Mutating a nanobody against a tetratricopeptide repeat-containing protein

The target is a tetratricopeptide repeat-containing protein from Bilateria.

Target sequence: MEGKELKATLKLARDAIRAKEYKETLKHCKSILKHDKSNYNALVFVGVAAEGLEQPEQAIAAYRKATDIAPEQGLAWQGLCSFYEKADKEAYKADLAMVYEKLMHLCSE

Starting nanobody, numbered sequentially along the chain: EVQLVESGGGLVQTGDSLRLSCAASGSDFDIPAMAWFRQAPGKQRELVARVFSNGSTYYADFAKVRFTISRDTAKQTVYLQMSSLRPEDTAVYYCAVFGRIDSYWGQGTQVTVSS

In silico complex, binder last:
Amino acid sequence: MEGKELKATLKLARDAIRAKEYKETLKHCKSILKHDKSNYNALVFVGVAAEGLEQPEQAIAAYRKATDIAPEQGLAWQGLCSFYEKADKEAYKADLAMVYEKLMHLCSE
Amino acid sequence: EVQLVESGGGLVQTGDSLRLSCAASGSDFDIPAMAWFRQAPGKQRELVARVFSNGSTYYADFAKVRFTISRDTAKQTVYLQMSSLRPEDTAVYYCAVFGRIDSYWGQGTQVTVSS
């Protein structure tokens, strides 16, 4: 899956997120990740959908994998930030400090 | 889809204050973070300040004392109050809105600080 098909499937996943159809989102993301397991946007979308399905461990895992693949891109770091702040700011204090530092260093992007 | 309209830039003198505004319009989405960036001639774009949906703020070192970021959630508007402006603050200032799955950028507003 490349080029035009990839763009279309990413758009379907994004549209599903906007409609809060998180199971449908994951279906599209799994299709992408089957052919490109390191697709940054698909991993971010998995994180968002997993949050919507109240699956925090899957959400964190997806965001973290996205940050490993493209540490210079901000969406995954922002996803981690928002997740940690909503869940328990004190329990994730060290993780939040690291994420805030990363977000500040991404100013050149 | 979100559209950003920046305003408030201009030519000012060293020591002056200036307030930048950026209004987000379009779909009524939850916007987790809004930010100001700047880019001076020949330099990379850099973060000035960021404000998160929970009200937390973060400033670049050069901005911590002289600049204040705030947001009006009802208007989906972010502000940058700049005081004690210096010639090195001369740059194009960009508003950015960070959604959950996309980021949006304004076209920029020029701030020029003369001696």
């Amino acid at each position: 899956m490349e080029g035009k098909e990839l763009k279309a499937t990413l758009k379907l996943a994004r549209d599903a997120i906007r409609a809060k159809e998180y199971k449908e989102t994951l279906k599209h993301c799994k299709s992408i990740l089957k052919h490109d397991k390191s697709n940054y946007n698909a991993l971010v979308f998995v994180g968002v959908a997993a949050e919507g399905l109240e699956q925090p461990e899957q959400a964190i895992a997806a965001y973290r994998k996205a940050t490993d693949i493209a540490p210079e891109q901000g969406l995954a770091w922002q996803g981690l930030c928002s997740f940690y702040e909503k869940a328990d700011k004190e329990a994730y204090k060290a993780d939040l400090a690291m994420v805030y530092e990363k977000l500040m260093h991404l100013c050149s992007e | 889809e979100v559209q950003l309209v920046e305003s408030g830039g201009g030519l000012v003198q060293t020591g002056d204050s200036l307030r930048l505004s950026c209004a987000a319009s379009g779909s009524d989405f939850d916007i987790p973070a809004m930010a100001w960036f700047r880019q001076a001639p020949g330099k990379q774009r850099e973060l000035v300040a960021r404000v998160f949906s929970n009200g937390s703020t973060y400033y670049a070192d050069f901005a911590k004392v002289r600049f204040t970021i705030s947001r009006d959630t009802a208007k989906q508007t972010v502000y940058l109050q700049m005081s004690s402006l210096r010639p090195e603050d001369t740059a194009v200032y960009y508003c950015a809105v960070f959604g959950r799955i996309d980021s949006y950028w304004g076209q920029g507003t020029q701030v020029t600080v003369s001696s």

Every structure and outcome here comes from computational prediction, not from measurement.

1. Problem: In the binder's CDR3, Gly99 grazes target Leu75 and Gln78, while Arg100 rests against target Val48. Is p.Gly99Ala + p.Arg100Ile expected to increase affinity over the starting design? Solution: No, a decrease is expected, and the starting design remains the running best. The mutant cannot be placed reliably on the target. Losing glycine's flexibility or arginine's charge could matter, but the two effects cannot be separated.

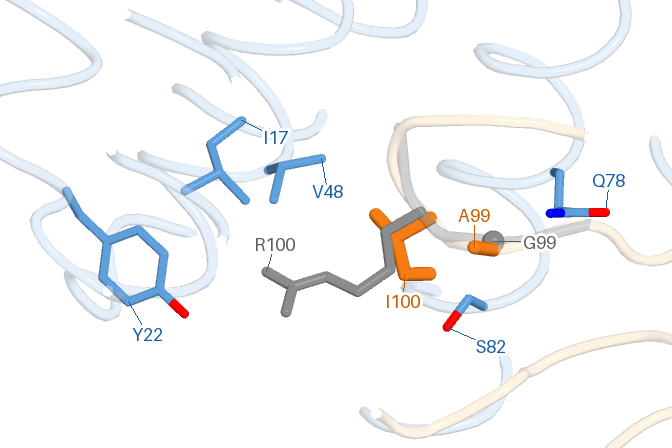
The mutant p.Gly99Ala + p.Arg100Ile is overlaid on the earlier pose, with old side chains gray, new ones orange, and target residues including Val48 and Gln78 blue. The close-ups each come from a single predicted structure, whose polar contacts are dashed; some don't hold up in repeat predictions, and the text doesn't count them.

2. Problem: Binder Asp102, in CDR3, forms salt bridges with target Arg14 and Arg18. Evaluate the effect of p.Asp102Tyr on affinity. Solution: Predicted affinity decreases, so Asp102 stays. No dependable binding arrangement emerges. A bulky, neutral ring is probably a poor substitute for a negative charge between two arginines.

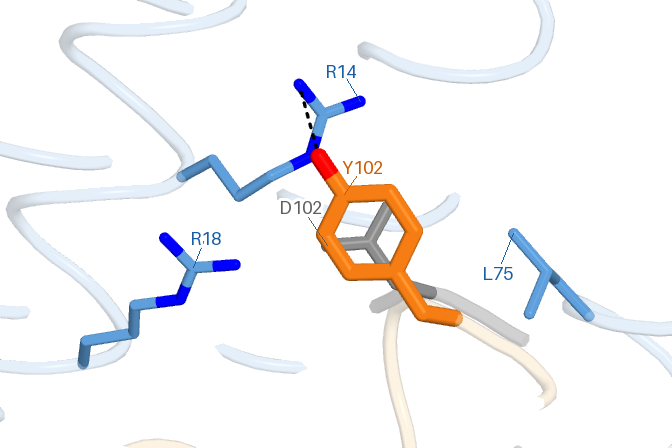
The mutation p.Asp102Tyr is shown with target Arg14, Arg18 and Leu75.

3. Problem: Binder Asp102 still pairs with those two target arginines. Classify binding after p.Asp102Glu as increased, decreased or unchanged. Solution: Unchanged, by prediction, and the mutation is not kept. Glu102 preserves both salt bridges, although binder Tyr58 loses contact with target Tyr100. Taken with the tyrosine mutant, this suggests that charge matters more here than exact length.

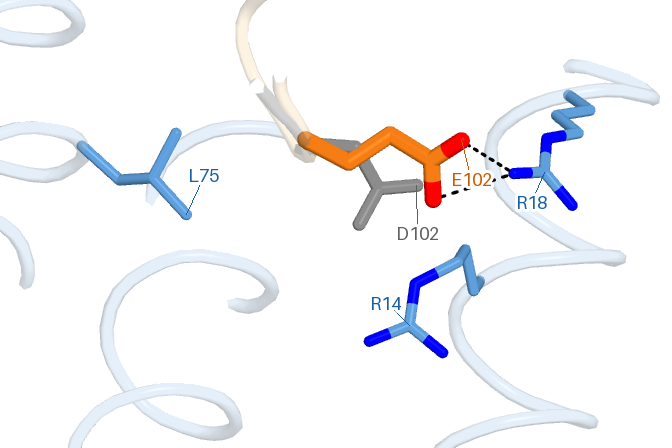
The mutation p.Asp102Glu is shown with target Arg14, Arg18 and Leu75.

4. Problem: Binder Asn54, in CDR2, brushes target Glu85 and Lys89, and binder Arg100 lies against target Val48. Does the p.Asn54Asp + p.Arg100Phe mutant bind better than, worse than or the same as the running best? Solution: Worse, as modelled, and both mutations are dropped. Its placement is too uncertain to assign contacts. An acid near target Glu85 or a rigid ring in place of arginine might be responsible.

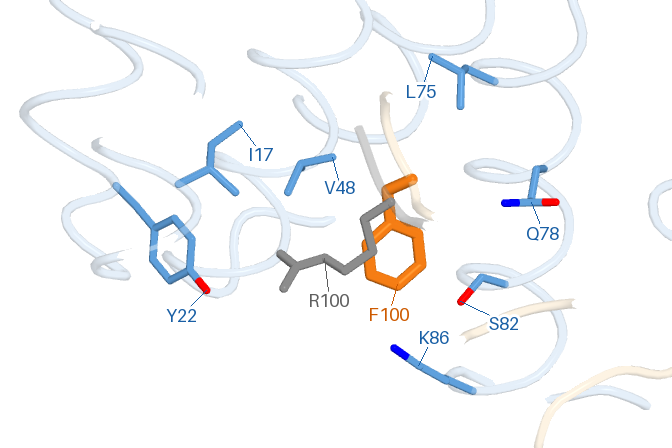
The mutation p.Arg100Phe is overlaid on the earlier pose, near target Val48, Gln78 and Ser82.

5. Problem: Binder Phe98, in CDR3, leans on target Gln78. Is the p.Phe98Ser mutant going to bind the target worse? Solution: No, it is predicted to bind about equally, and Phe98 stays. Serine also reaches target Gln78, so the aromatic ring seems to add little in this pose.

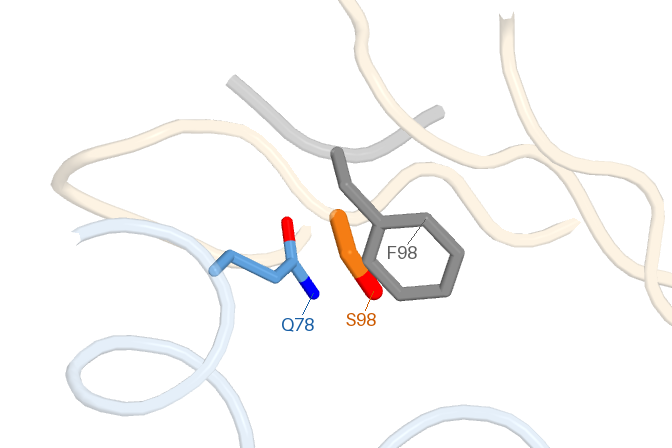
The mutation p.Phe98Ser appears beside target Gln78.

6. Problem: Binder Tyr58, in CDR2, sits against target Tyr100 and Met104. Is p.Tyr58Asn expected to increase affinity? Solution: Yes, an increase is expected, and this mutant becomes the running best. Asn58 only skims target Met104, and the binder shifts. Its Arg50 now meets target Cys107 and its Ser53 hydrogen-bonds to target Glu85, while its Leu47 and Phe52 leave target Met104 and Cys81, respectively. The benefit probably comes from this repositioning more than from any contact asparagine makes.

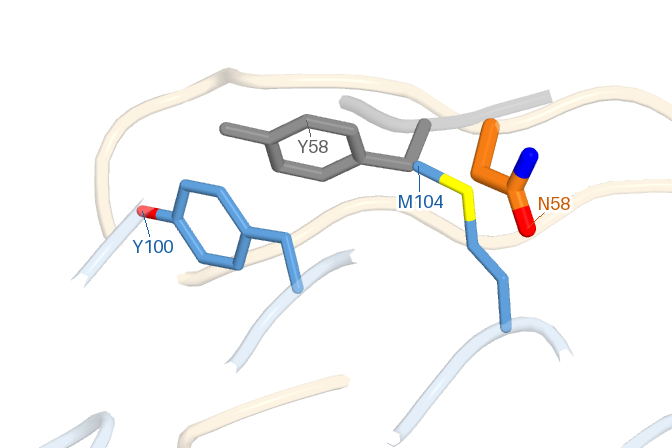
The mutation p.Tyr58Asn appears beside target Tyr100 and Met104.

7. Problem: Binder Ser103, in CDR3, has no consistent contact with the target. Evaluate the effect of p.Ser103Asn on affinity. Solution: Computed affinity increases, and the mutation joins the running best. Asn103 hydrogen-bonds to target Gln78, likely because its longer amide side chain spans a gap that serine cannot. Elsewhere, binder Phe29 gains contact with target Ile17, and binder Arg100 leaves target Val48.

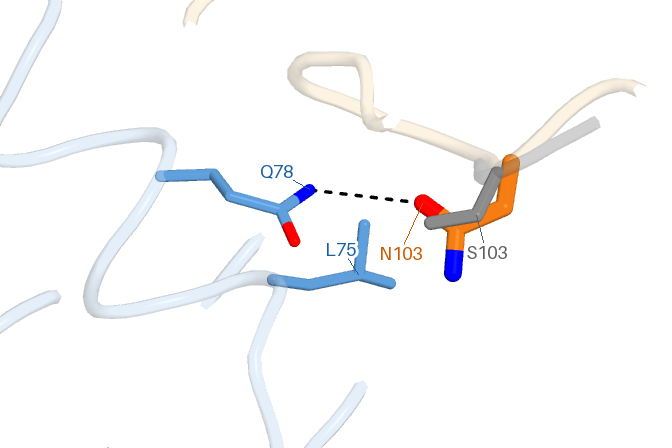
The mutation p.Ser103Asn is drawn with target Leu75 and Gln78.

8. Problem: Binder Ser53, in CDR2, hydrogen-bonds to target Glu85. Classify binding after p.Ser53Arg as increased, decreased or unchanged. Solution: Predicted binding is unchanged, so Ser53 stays. Arg53 lies against target Glu85 and forms a salt bridge with it. Binder Asp30 gains a hydrogen bond to target Ser82, and the previous mutant's two packing changes reverse. The cost of ordering and desolvating arginine may cancel the benefit of its charge.

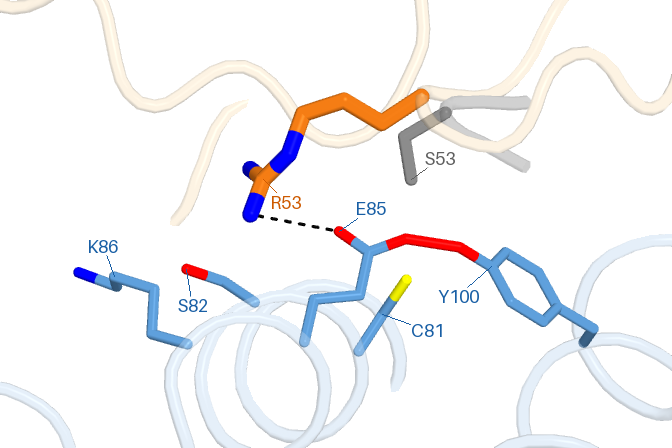
The mutation p.Ser53Arg is drawn with target Ser82, Glu85 and Lys86.

9. Problem: Binder Asn54 now touches target Tyr100, while binder Ile101, in CDR3, nestles among target Arg14, Ile17, Arg18, Phe45 and Val48. Is p.Asn54Asp + p.Ile101Phe better, worse or the same for binding, compared with the running best? Solution: Far worse, by prediction, and neither mutation is kept. No trustworthy pose is found. Phenylalanine may be too large for the isoleucine's pocket, but the new aspartate could also contribute.

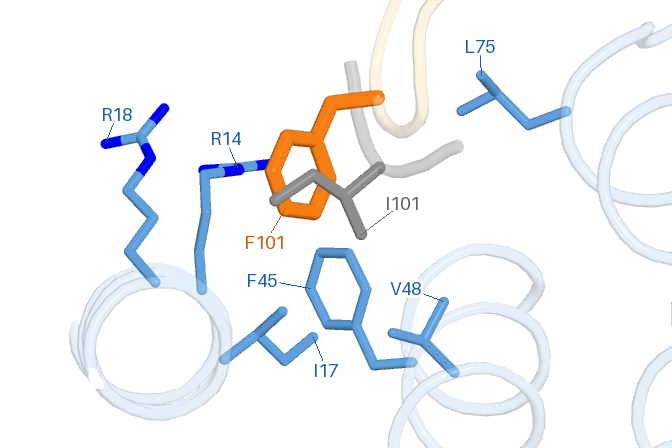
The mutation p.Ile101Phe is seen among target Arg14, Ile17, Arg18, Phe45 and Val48.

10. Problem: Binder Tyr104, in CDR3, makes only glancing contact with target Arg18. Is the p.Tyr104Lys mutant going to bind worse? Solution: No, about equal binding is expected, and Tyr104 stays. Lys104 brings a positive charge close to target Arg18. Its flexibility and the surrounding water may soften the repulsion.

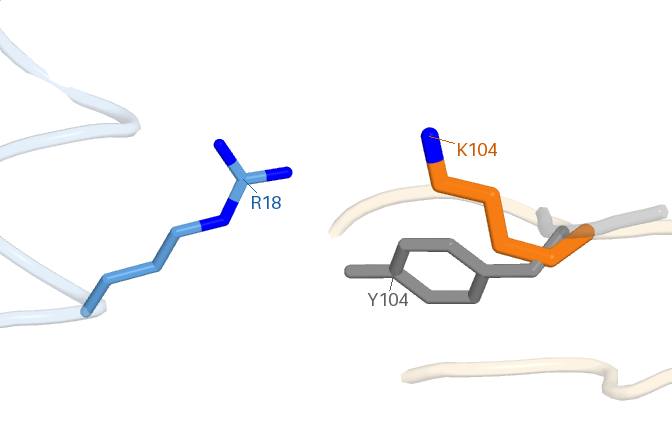
The mutation p.Tyr104Lys is seen beside target Arg18.

11. Problem: Binder Ser53 retains its hydrogen bond to target Glu85. Is p.Ser53Asp expected to increase affinity? Solution: No, a large decrease is expected, and the mutation is discarded. Asp53 forms a salt bridge with target Lys86 instead. The binder loses packing contacts at target Ile17, Gln78 and Ser82 and gains others at Val48, Met104 and Cys107. Repulsion from target Glu85 plausibly displaces the loop, which would fit the tolerance for both serine and arginine here.

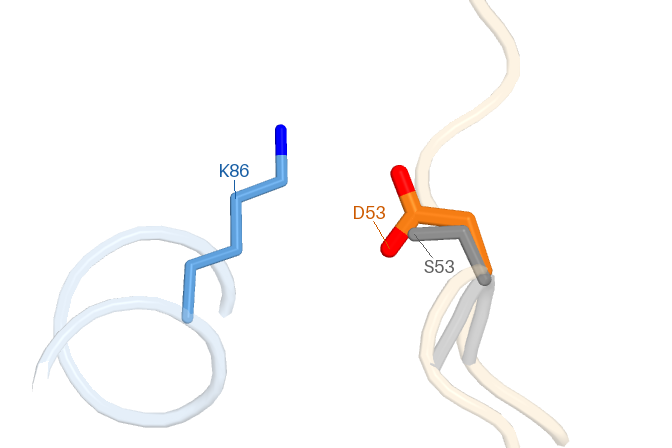
The mutation p.Ser53Asp is shown near target Lys86, with the old binder overlaid on the new pose.

12. Problem: Binder Asn54 rests against target Tyr100. Evaluate the effect of p.Asn54Tyr on affinity. Solution: There is no discernible effect on predicted affinity, so Asn54 stays. Tyr54 lies against target Glu85 instead, and binder Asp28 gains a backbone hydrogen bond with target Lys20. The ring appears to trade one contact for another of similar value.

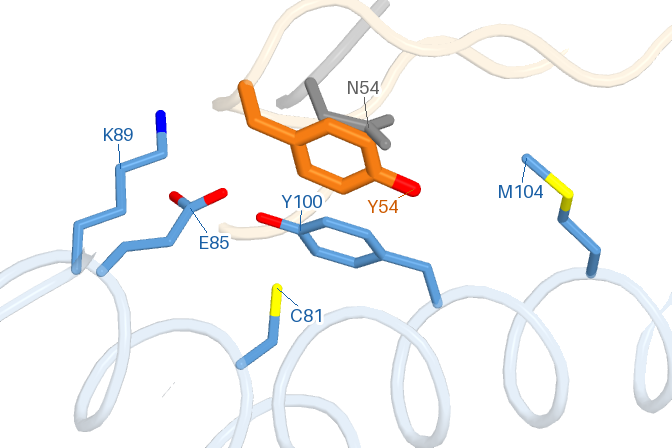
The mutation p.Asn54Tyr is shown with target Glu85, Lys89 and Tyr100.

13. Problem: Binder Pro32, in CDR1, contacts target Gln78. Binder Arg100 now has a salt bridge to target Glu51, a hydrogen bond to target Tyr63 and contact with target Ser82, with the target's like-charged Lys86 nearby. Does p.Pro32Thr + p.Arg100Ser make binding better, worse or the same? Solution: Worse, as modelled, and the running best stands. The binder adopts a different pose, with Thr32 against target Ala61 and Lys65. Its Ser100 hydrogen-bonds to target Lys65 and makes a backbone hydrogen bond with target Gln58. The pair may destabilize the earlier arrangement, but neither mutation can be blamed alone.

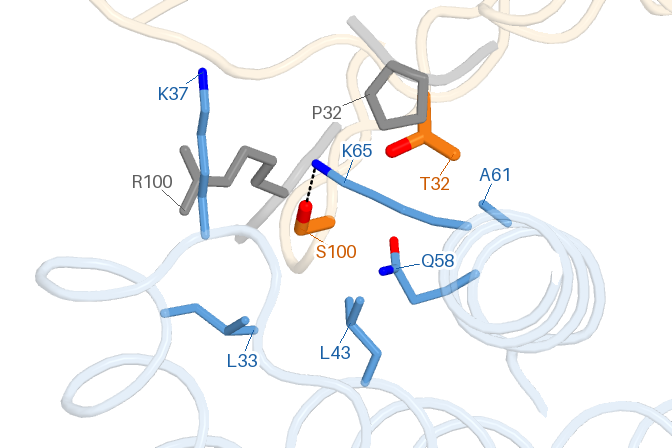
The mutant p.Pro32Thr + p.Arg100Ser is shown near target Gln58, Ala61 and Lys65, with the old binder overlaid on the new pose.

14. Problem: Binder Pro32 still sits against target Gln78. Is the p.Pro32Ile mutant better than, worse than or the same as the running best at binding? Solution: Better, by prediction, and it becomes the running best. Ile32 covers target Gln78, Cys81 and Ser82, and binder Ser53 gains a hydrogen bond to target Tyr100. The larger, branched hydrophobic side chain probably fills space along this target helix that proline leaves open.

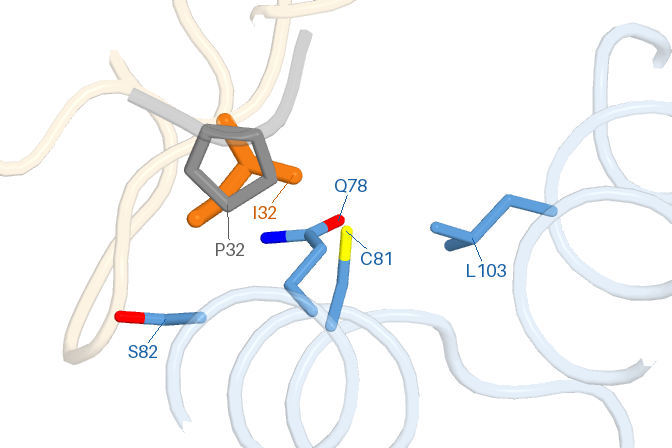
The mutation p.Pro32Ile appears with target Gln78, Cys81, Ser82 and Leu103.

15. Problem: In the binder's CDR2, Arg50 contacts target Cys107, and Ser56 has no lasting target partner. Is the p.Arg50Leu + p.Ser56Lys mutant going to bind worse? Solution: No, it is predicted to bind better, and both mutations are carried forward. Leu50 just grazes target Cys107, while Lys56 lies against target Tyr100. Binder Phe37, Leu47 and Phe52 gain contacts with target Cys107, Met104 and Cys81, respectively. Binder Phe52 leaves target Met104, and binder Ser53 and Asn54 lose their respective hydrogen bond and packing with target Tyr100. Removing a charge beside a hydrophobic patch may help, as may laying lysine along an aromatic ring, but their shares are unknown.

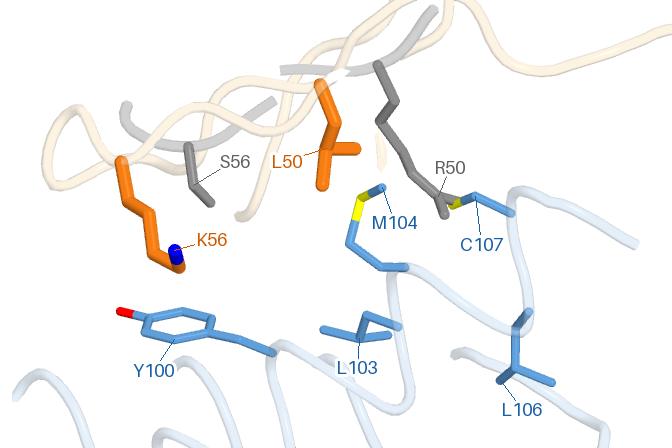
The mutant p.Arg50Leu + p.Ser56Lys appears with target Tyr100, Leu103, Met104 and Cys107.

16. Problem: Binder Phe98 now touches target Cys107 as well as Gln78. Is p.Phe98Ser expected to increase affinity in this setting? Solution: No, a decrease is expected, so Phe98 stays. Ser98 reaches only target Gln78. Neighbouring hydrophobic contacts rearrange, and binder Tyr104 loses a hydrogen bond to target Arg18. The same mutation is neutral in mutant 5, which suggests that the ring becomes useful once it also reaches target Cys107.

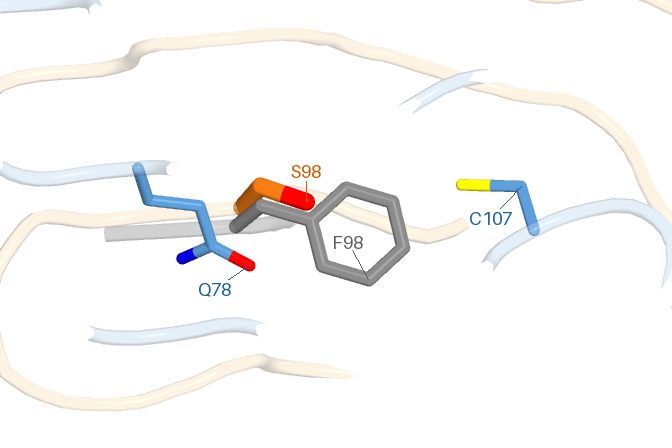
The mutation p.Phe98Ser is drawn with target Gln78 and Cys107.

17. Problem: Binder Ile101 is surrounded by target Arg14, Ile17, Arg18 and Phe45. Classify binding after p.Ile101Arg as increased, decreased or unchanged. Solution: Predicted binding is greatly decreased, and Ile101 stays. Arg101 keeps its packing only with target Ile17 and brings its charge close to target Arg18, which loses its hydrogen bond with binder Tyr104. Lost hydrophobic packing and charge repulsion probably act together.

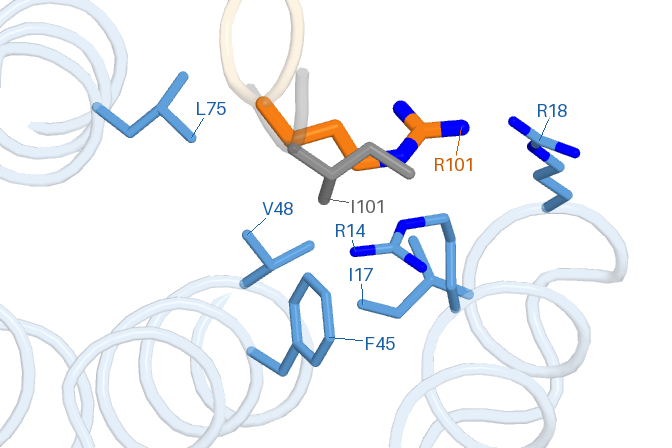
The mutation p.Ile101Arg is drawn with target Arg14, Ile17, Arg18 and Phe45.

18. Problem: Binder Asn58 now rests against target Met104. Evaluate the effect on affinity of p.Asn58Tyr, which restores the starting residue. Solution: No discernible effect is predicted, and Asn58 stays. Tyr58 contacts target Tyr100 and Met104, while binder Leu47 loses contact with the latter. The advantage of asparagine in mutant 6 apparently depends on context, perhaps because later mutations now hold the shifted pose.

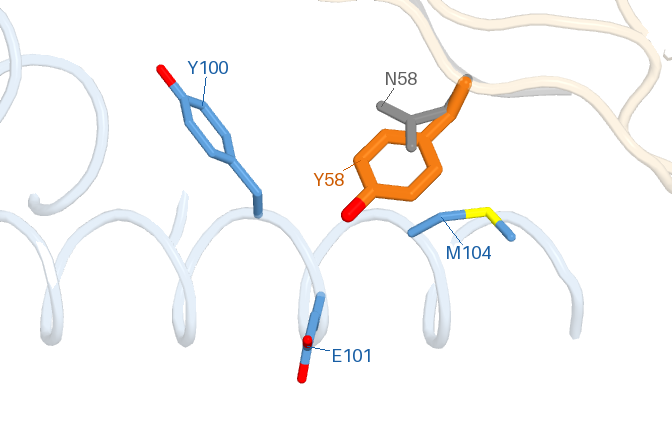
The mutation p.Asn58Tyr is seen with target Tyr100, Glu101 and Met104.

19. Problem: Binder Arg100 touches target Val48 and forms a salt bridge with target Glu51, but lies near the target's positive Lys86. Does p.Arg100Ser make binding better, worse or the same? Solution: About the same, as computed, so Arg100 stays. Ser100 lightly brushes target Val44, Val48 and Leu75, and binder Asn54 gains contact with target Glu85. Relief from repulsion may offset the lost salt bridge. The decline in mutant 13 could therefore reflect its threonine, the combination or the different background.

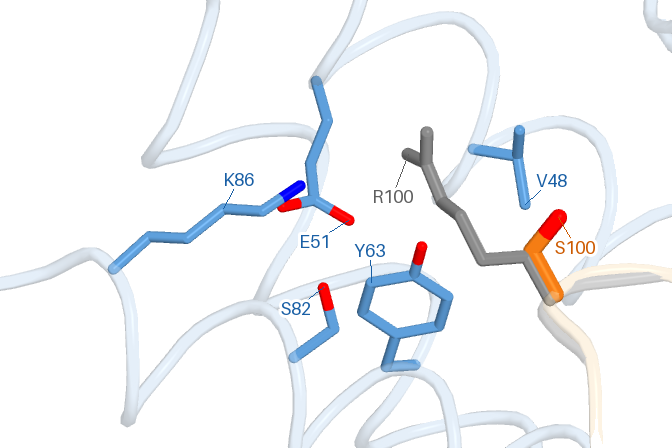
The mutation p.Arg100Ser is seen with target Val48, Glu51 and Lys86.

The overall best design is mutant 15, carrying p.Pro32Ile + p.Arg50Leu + p.Ser56Lys + p.Tyr58Asn + p.Ser103Asn. It is predicted to bind far better than the starting nanobody, and its interface is modelled with confidence.

Final sequence: EVQLVESGGGLVQTGDSLRLSCAASGSDFDIIAMAWFRQAPGKQRELVALVFSNGKTNYADFAKVRFTISRDTAKQTVYLQMSSLRPEDTAVYYCAVFGRIDNYWGQGTQVTVSS

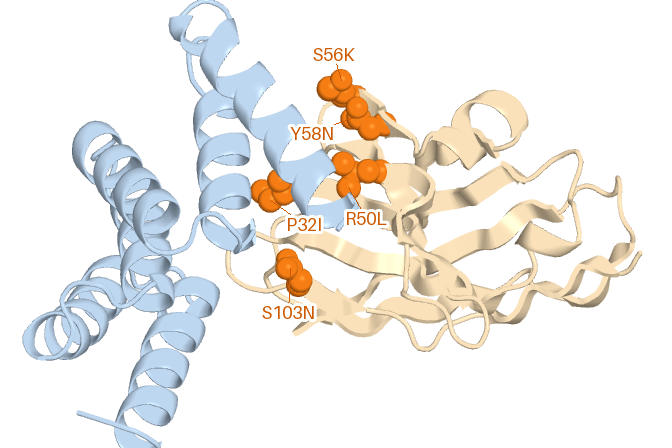
The whole final complex is shown with the target pale blue, the binder pale orange and the side chains that differ from the start as orange spheres.

The predictions favor a binder that covers three areas of this target. At the pocket formed by target Arg14, Ile17, Arg18 and Phe45, they favor a branched hydrophobic residue, isoleucine, at binder position 101. Next to it, at position 102, either acid serves in the starting design, although those salt bridges are not among the final design's main contacts. Along the target helix from Gln78 to Glu85, they favor isoleucine at binder position 32 for packing, with asparagine at 103 and serine at 53 for hydrogen bonds. Over target Tyr100, Leu103, Met104 and Cys107, they favor a hydrophobic face built from binder Phe37, Leu47, Phe52 and Phe98, with Leu50 and Lys56 supported only as a pair.

The predictions argue most strongly against arginine at binder position 101 and aspartate at 53, each of which puts a charge beside a like charge on the target. They also disfavor tyrosine at binder position 102, and serine at 98 once the ring there reaches target Cys107. Binder positions 54, 58, 100 and 104 each tolerate a very different residue in at least one setting, but tolerance can change as the pose moves, so a mutation is best judged in the design that will carry it.